Our target is a bacterial cupin type-2 domain-containing protein: MNRHDLQRHDLSTPGRETLQTRVDFQPGAQAARHKHPGEEIIYVLKGTLIYDIDGQGSKTVTAGDVLFVPAETFHSVRNVGDGEGSELATYVVDKDKPLLVLAT

We start from this 65-residue minibinder: GLEEALRRLEEAAVREIGVSRREARALVRVFKEEARERGITEPREYRRAAERFVREYREAYKNVV

Modelled complex:
Amino acid sequence: MNRHDLQRHDLSTPGRETLQTRVDFQPGAQAARHKHPGEEIIYVLKGTLIYDIDGQGSKTVTAGDVLFVPAETFHSVRNVGDGEGSELATYVVDKDKPLLVLAT
Amino acid sequence: GLEEALRRLEEAAVREIGVSRREARALVRVFKEEARERGITEPREYRRAAERFVREYREAYKNVV
């Protein structure tokens, strides 16, 4: 999969920043289970993806669908479609912490 | 010594992973705390641990969203 950093800005709330990334998934691509130090808002741009978000179960989504990942919530995603998948990820996170923490 | 290893970690995070300077400094802080907790103080060991930390985060960063 390929990540494209689009923009990053400090928020008016001290200590927080927003980051937007477009992520493109080849068929069969998956992201490992991980979490972020803040909320993540996902807009599905293309394809058929399955997200597993702790507390929300497994969700099959397509273009136009949206997802909300609460702060510090483990989640994973995989492309189950025949073509390219894509998401717009918007993070609202603590700027003094690493963006991701992997599950073991 | 240790200061140089931290400077190298920050630069590697920006250059090799593509994170912002701010996130790179956050990674330095996390590494320092982990090294302290593990009792790593010898300069060569510290440098090797810092390099390993960057490699592990780089791999994670490529594969998650």

The site has two parts. The target's C-terminal loop, around K95 to L102, lies against the binder's second and third helices. The binder's tail reaches into a pocket formed by the target's strands and nearby loops, where hydrophobic V23, F25 and V77 sit beside H34, H36 and H75. Every structure and binding effect here is computed, not measured in a laboratory.

We begin with A26->R, in the binder's second helix, where alanine rests against target K97 and P98. Predicted binding goes down. The binder no longer has a reliable placement, perhaps because arginine is too bulky for so close an approach.

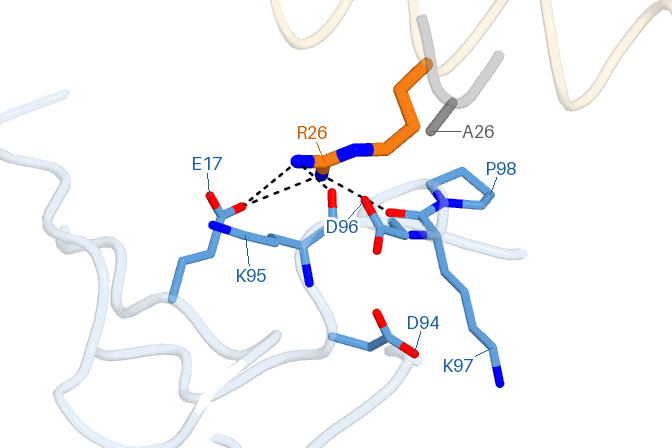
A26->R near target K95, D96, K97 and P98, with the old side chain gray, the new one orange and target residues blue. The close-ups each come from a single predicted structure, whose polar contacts are dashed; a bond that most other predictions lack is treated as absent in the text.

Now take V64->M, in the binder's tail, where valine touches target A32, H34 and L100. The computed verdict is steady binding, so we keep valine. Methionine reaches target R3, H36, Y91, L99 and L100, apparently trading one set of contacts for another of similar worth.

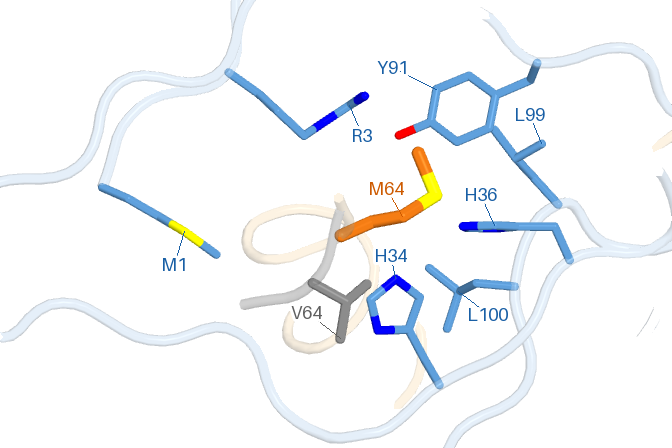
V64->M among target R3, H34, H36, Y91, L99 and L100.

Back in the second helix, L27->N replaces a leucine that leans on target P98. In this variant, the modelled interaction is weakened. No dependable bound arrangement emerges; a polar amide is probably a poor partner for the nonpolar proline ring.

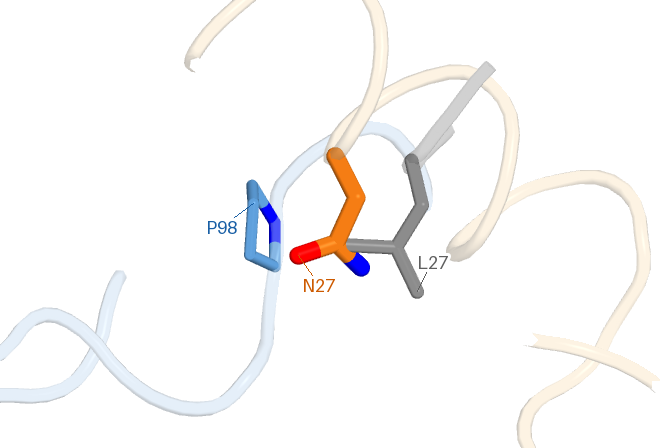
L27->N beside target P98.

Still on the starting design, V64->P replaces the valine lying against target A32, H34 and L100. This seems to enhance predicted affinity greatly, and it becomes the best design so far. Proline meets target R3, L99 and L100, and its backbone hydrogen-bonds to Y91. The helices adjust too: binder V30 and Y57 gain target V101, and binder E34 reaches T104, while Y57 gives up target P98 and its hydrogen bonds to L99 and L100. Proline restricts the backbone, so it may hold the tail in a shape that suits the pocket.

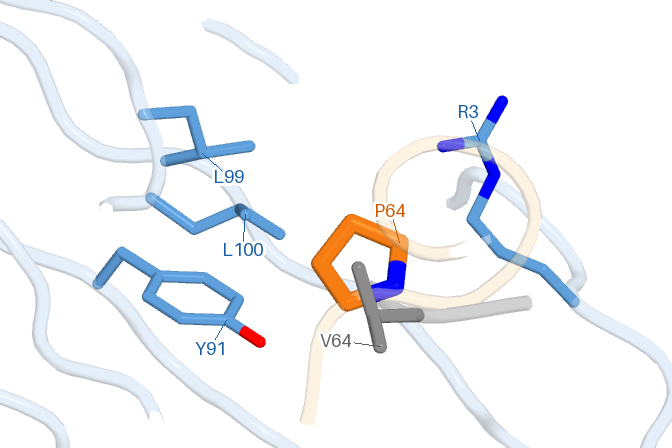
V64->P near target R3, Y91, L99 and L100, with the old binder laid onto the new pose.

With proline carried forward, we pair E23->S with Y57->W. The glutamate, in helix two, touches target P98 and hydrogen-bonds to the backbone of L99. The tyrosine, in helix three, lies along target L100, V101 and L102, bonding to the backbone of L102. What follows for predicted binding is severe impairment. The complex cannot be modelled with confidence. Either substitution could break a backbone hydrogen bond, and we cannot separate their effects.

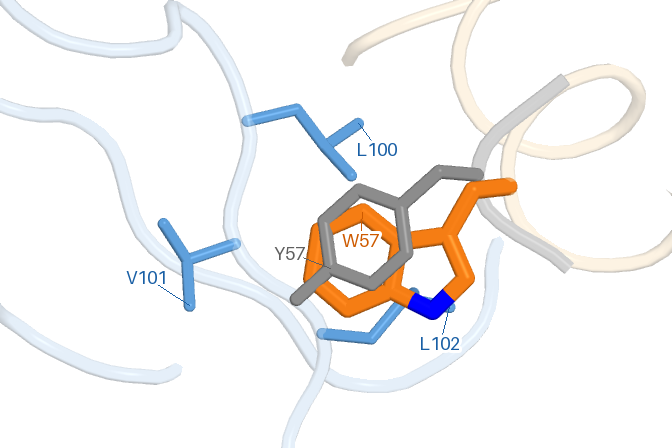
Y57->W beside target L100, V101 and L102.

Next is A60->M, at a third-helix alanine that sits against target L100 and L102. Binding is predicted to fall. Methionine keeps those neighbours and adds target H34, but binder P64 loses touch with target L100. The longer side chain may be crowding the tail.

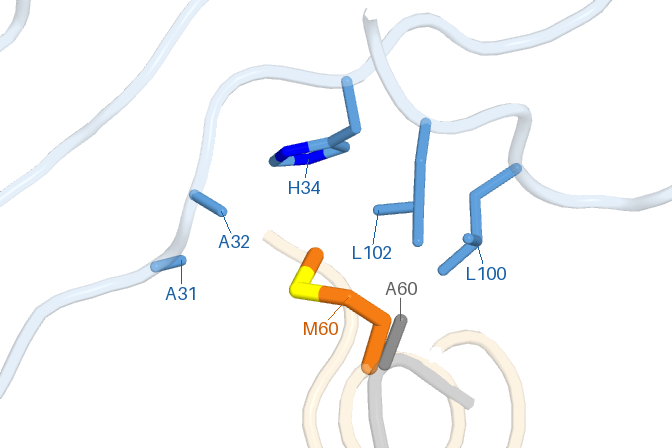
A60->M near target H34, L100 and L102.

Consider Y57->L together with P64->F. The tyrosine covers target L100 through L102, and the proline touches target R3, L99 and L100. The computed verdict is worse binding. Leucine retains only packing against target L102. Phenylalanine keeps proline's neighbours and also presses on target H34, H36 and Y91, but binder Y61 loses its hydrogen bonds to target R3 and L99, and binder E34 leaves T104. Extra packing in the pocket apparently fails to repay the losses along the helices.

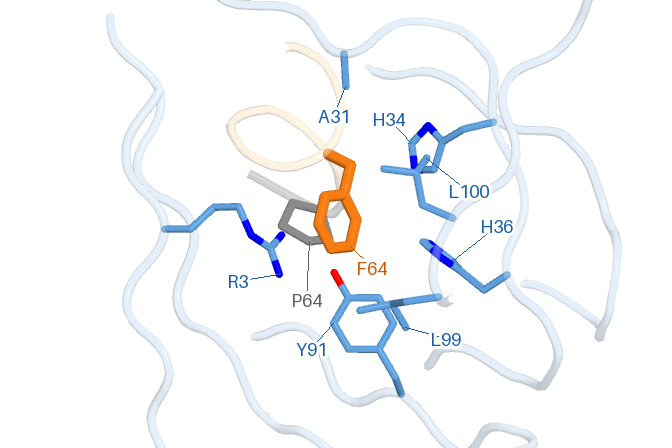
P64->F among target R3, H34, H36, Y91, L99 and L100.

Now we combine E3->R and V65->A. Binder E3, in the first helix, has no lasting contact with the target. The terminal valine touches target V23, F25, V77 and E87, while its backbone hydrogen-bonds to H34, H36, H75 and Y91. In this variant, the predicted interaction is strengthened, and both substitutions are carried forward. Alanine keeps those bonds and touches target F25, while binder P64 moves its backbone bond from target Y91 to H34. The new arginine finds no regular partner. A smaller terminal residue may seat more easily, though we cannot exclude an effect of the charge change.

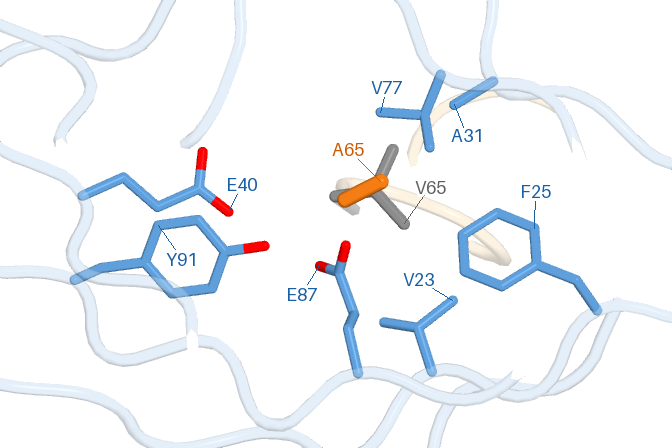
V65->A among target V23, F25, V77, E87 and Y91.

P64->R replaces a proline that now touches target R3, Y91 and L99 and bonds to H34. This seems to diminish modelled affinity. Arginine lies against target R3, L99 and L100, and binder A65 loses its backbone bonds to target H36 and Y91. Repulsion from the positively charged target R3 and a looser tail are both plausible causes.

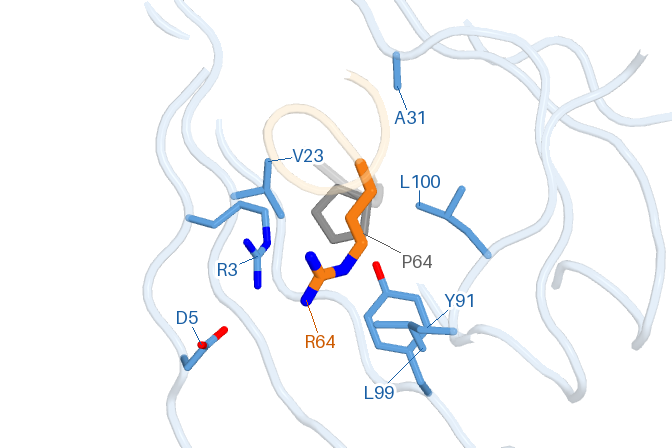
P64->R near target R3, Y91, L99 and L100.

The binder is next changed by R29->S and Y57->F. The arginine, in helix two, hydrogen-bonds to the target backbone at D96, and the tyrosine does so at L102. The predicted result is a large impairment of binding. No trustworthy pose is found. Phenylalanine lacks the hydroxyl and serine lacks arginine's reach, so either or both may release the target loop.

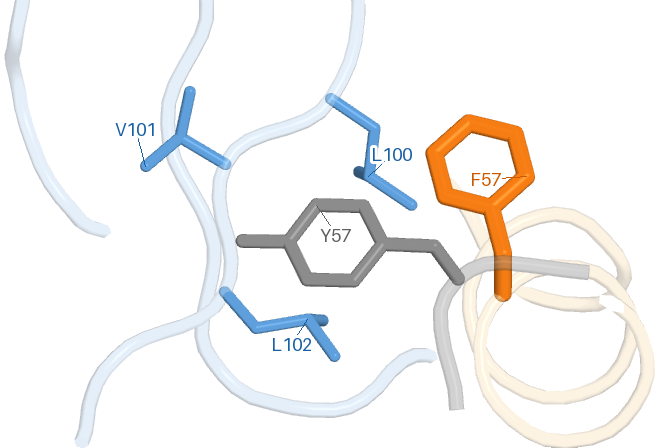
Y57->F beside target L100, V101 and L102.

We turn to N63->F, at a tail asparagine that touches only target M1. Predicted binding goes up, making this the best design so far. Phenylalanine spreads across target N2, V23, F25, A29 and A31. Binder P64 also regains its bond to target Y91, and binder A65 reaches target V77. The ring probably helps by covering a largely hydrophobic patch that asparagine leaves unused.

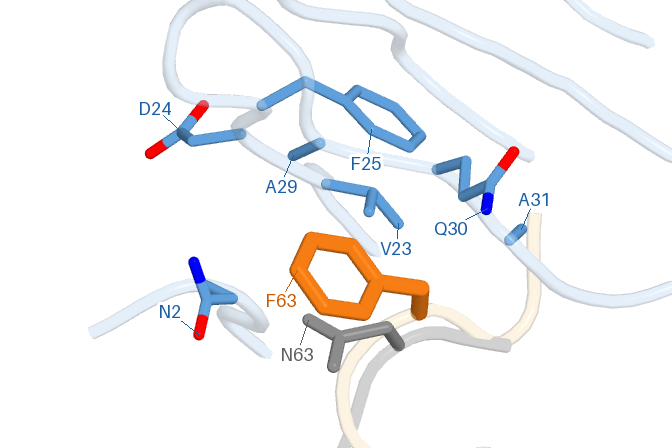
N63->F among target N2, V23, F25, A29 and A31.

On that background come R29->Y and K62->N. The arginine bonds to the backbone of target D96, while the lysine, ending helix three, only grazes target N2, R3 and V23. The computed verdict is much worse binding. Tyrosine finds no stable contact, and asparagine stays as peripheral as lysine. Binder V30 and Y57 lose target V101, and Y57 shifts its hydrogen bonding from target L102 back to L99 and L100. Losing the D96 bond may let the loop slip, though neither substitution is tested alone.

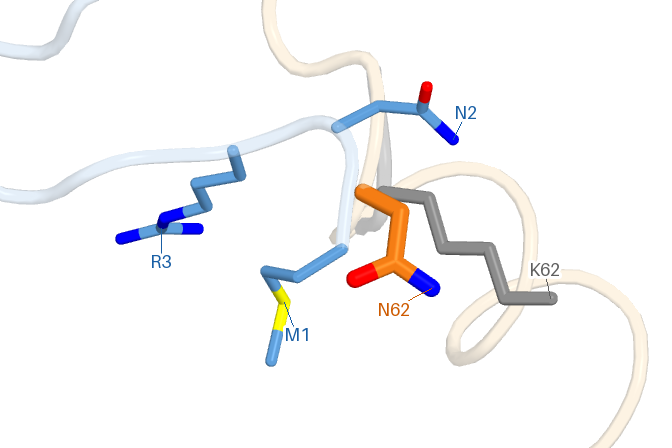
K62->N near target M1, N2 and R3.

E56->A shortens a third-helix glutamate that just brushes target L102. In this variant, the modelled interaction is preserved, and the best design so far stands. Alanine's contact with that leucine is equally faint, suggesting that this side chain contributes little.

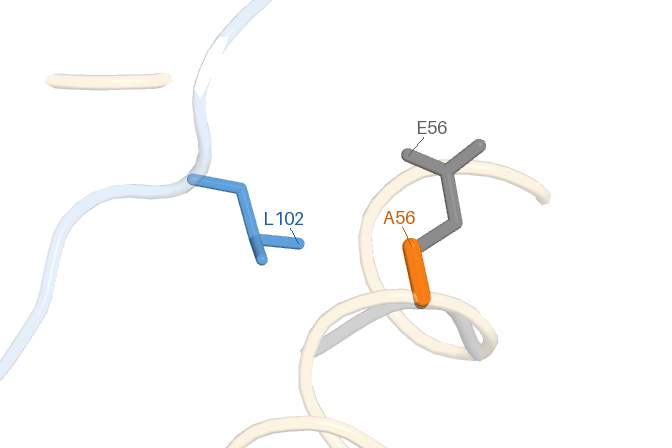
E56->A beside target L102.

Now pair Y57->E with P64->Q. The tyrosine lies along target L100 through L102; the proline touches target R3, V23 and Y91, with backbone bonds to H34, H36 and Y91. Together they seem to diminish predicted affinity sharply. The binder's position becomes uncertain. A charge against the hydrophobic loop, a more flexible tail, or both could be responsible.

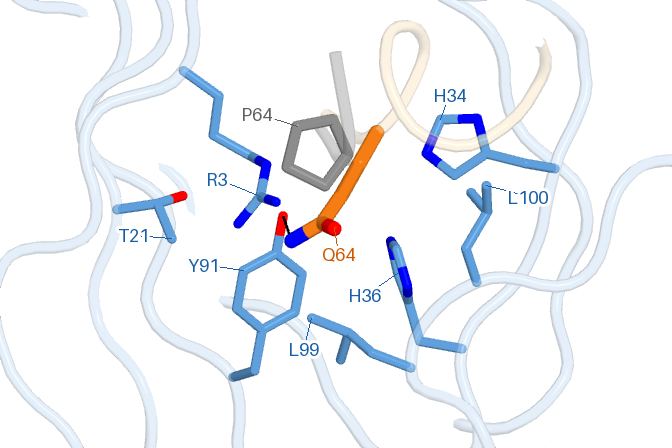
P64->Q among target R3, H34, H36 and Y91.

Y57->V changes that same tyrosine alone, with its packing on target L100 through L102 and its bond to the L102 backbone. What follows is a large predicted loss of binding, with no convincing bound structure. This time the effect belongs to position 57. Valine is hydrophobic, but it is probably too short to span the loop, and its side chain cannot hydrogen-bond.

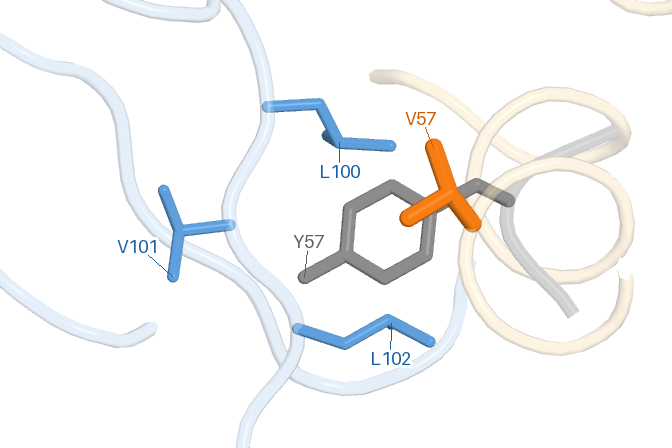
Y57->V beside target L100, V101 and L102.

Take E34->D with A65->E. The glutamate, in helix two, rests on target T104. The alanine touches target V77, with backbone bonds to H34, H36, H75 and Y91. Predicted binding goes down steeply. The pose shifts: aspartate hardly reaches target T104, and the new terminal glutamate has no lasting contact. Binder Y61 and K62 form new hydrogen bonds, but binder Y57 and A60 come away from target L100. The pocket may not accept a larger, charged terminal residue, although the shorter side chain at 34 could contribute.

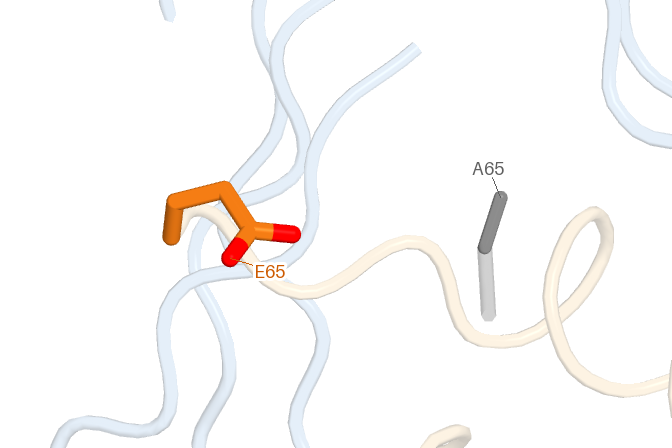
A65->E with the old binder laid onto the new pose and no target residue close enough to be drawn.

E56->S returns us to the binder glutamate at the fringe of target L102. The computed verdict is steady binding, so glutamate stays. Serine also only skims that leucine, which again suggests a position of little consequence to the interface.

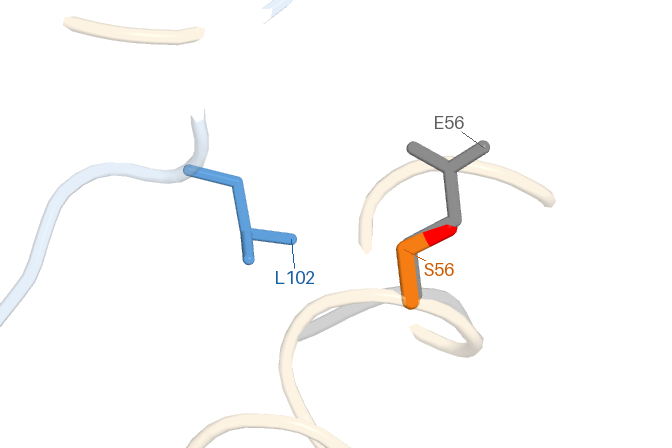
E56->S beside target L102.

The best design overall carries E3->R, N63->F, V64->P and V65->A, and is predicted to bind far better than the starting design, with a confidently modelled interface. Here is its sequence: GLREALRRLEEAAVREIGVSRREARALVRVFKEEARERGITEPREYRRAAERFVREYREAYKFPA

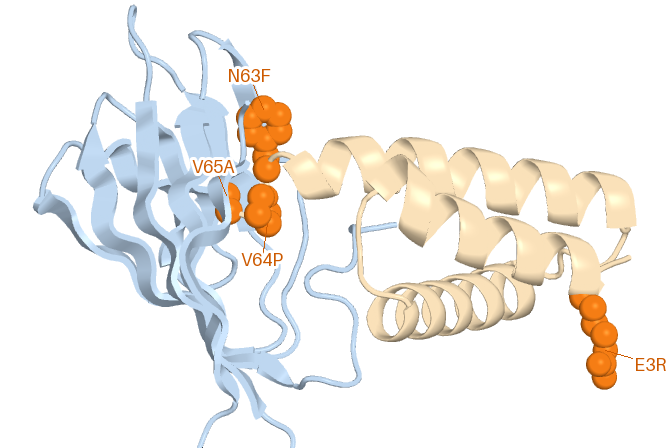
The whole final complex, with the target pale blue, the binder pale orange and the side chains that differ from the start as orange spheres.

So what does this target want from a binder? In the tail, the predictions favor phenylalanine at 63 to cover the patch around target V23 and F25, and proline at 64, probably to set the backbone's shape. They suggest a small residue at 65, whose backbone can bond to the target's histidines and Y91, although alanine's advantage appears only alongside E3->R.

Along the target loop, they favor keeping binder Y57, with its ring on hydrophobic residues and its hydroxyl bonded to the backbone. They also favor alanine at binder positions 26 and 60 and hydrophobic leucine at 27. Binder E23 and R29 hydrogen-bond to the loop's backbone and look worth keeping, though that evidence comes from paired substitutions. Binder position 56 accepts alanine or serine with little predicted change.

The predictions argue against bulk at binder positions 26 and 60, a polar residue at 27, a short side chain at 57, a positive charge at 64 beside target R3, and probably glutamate at 65.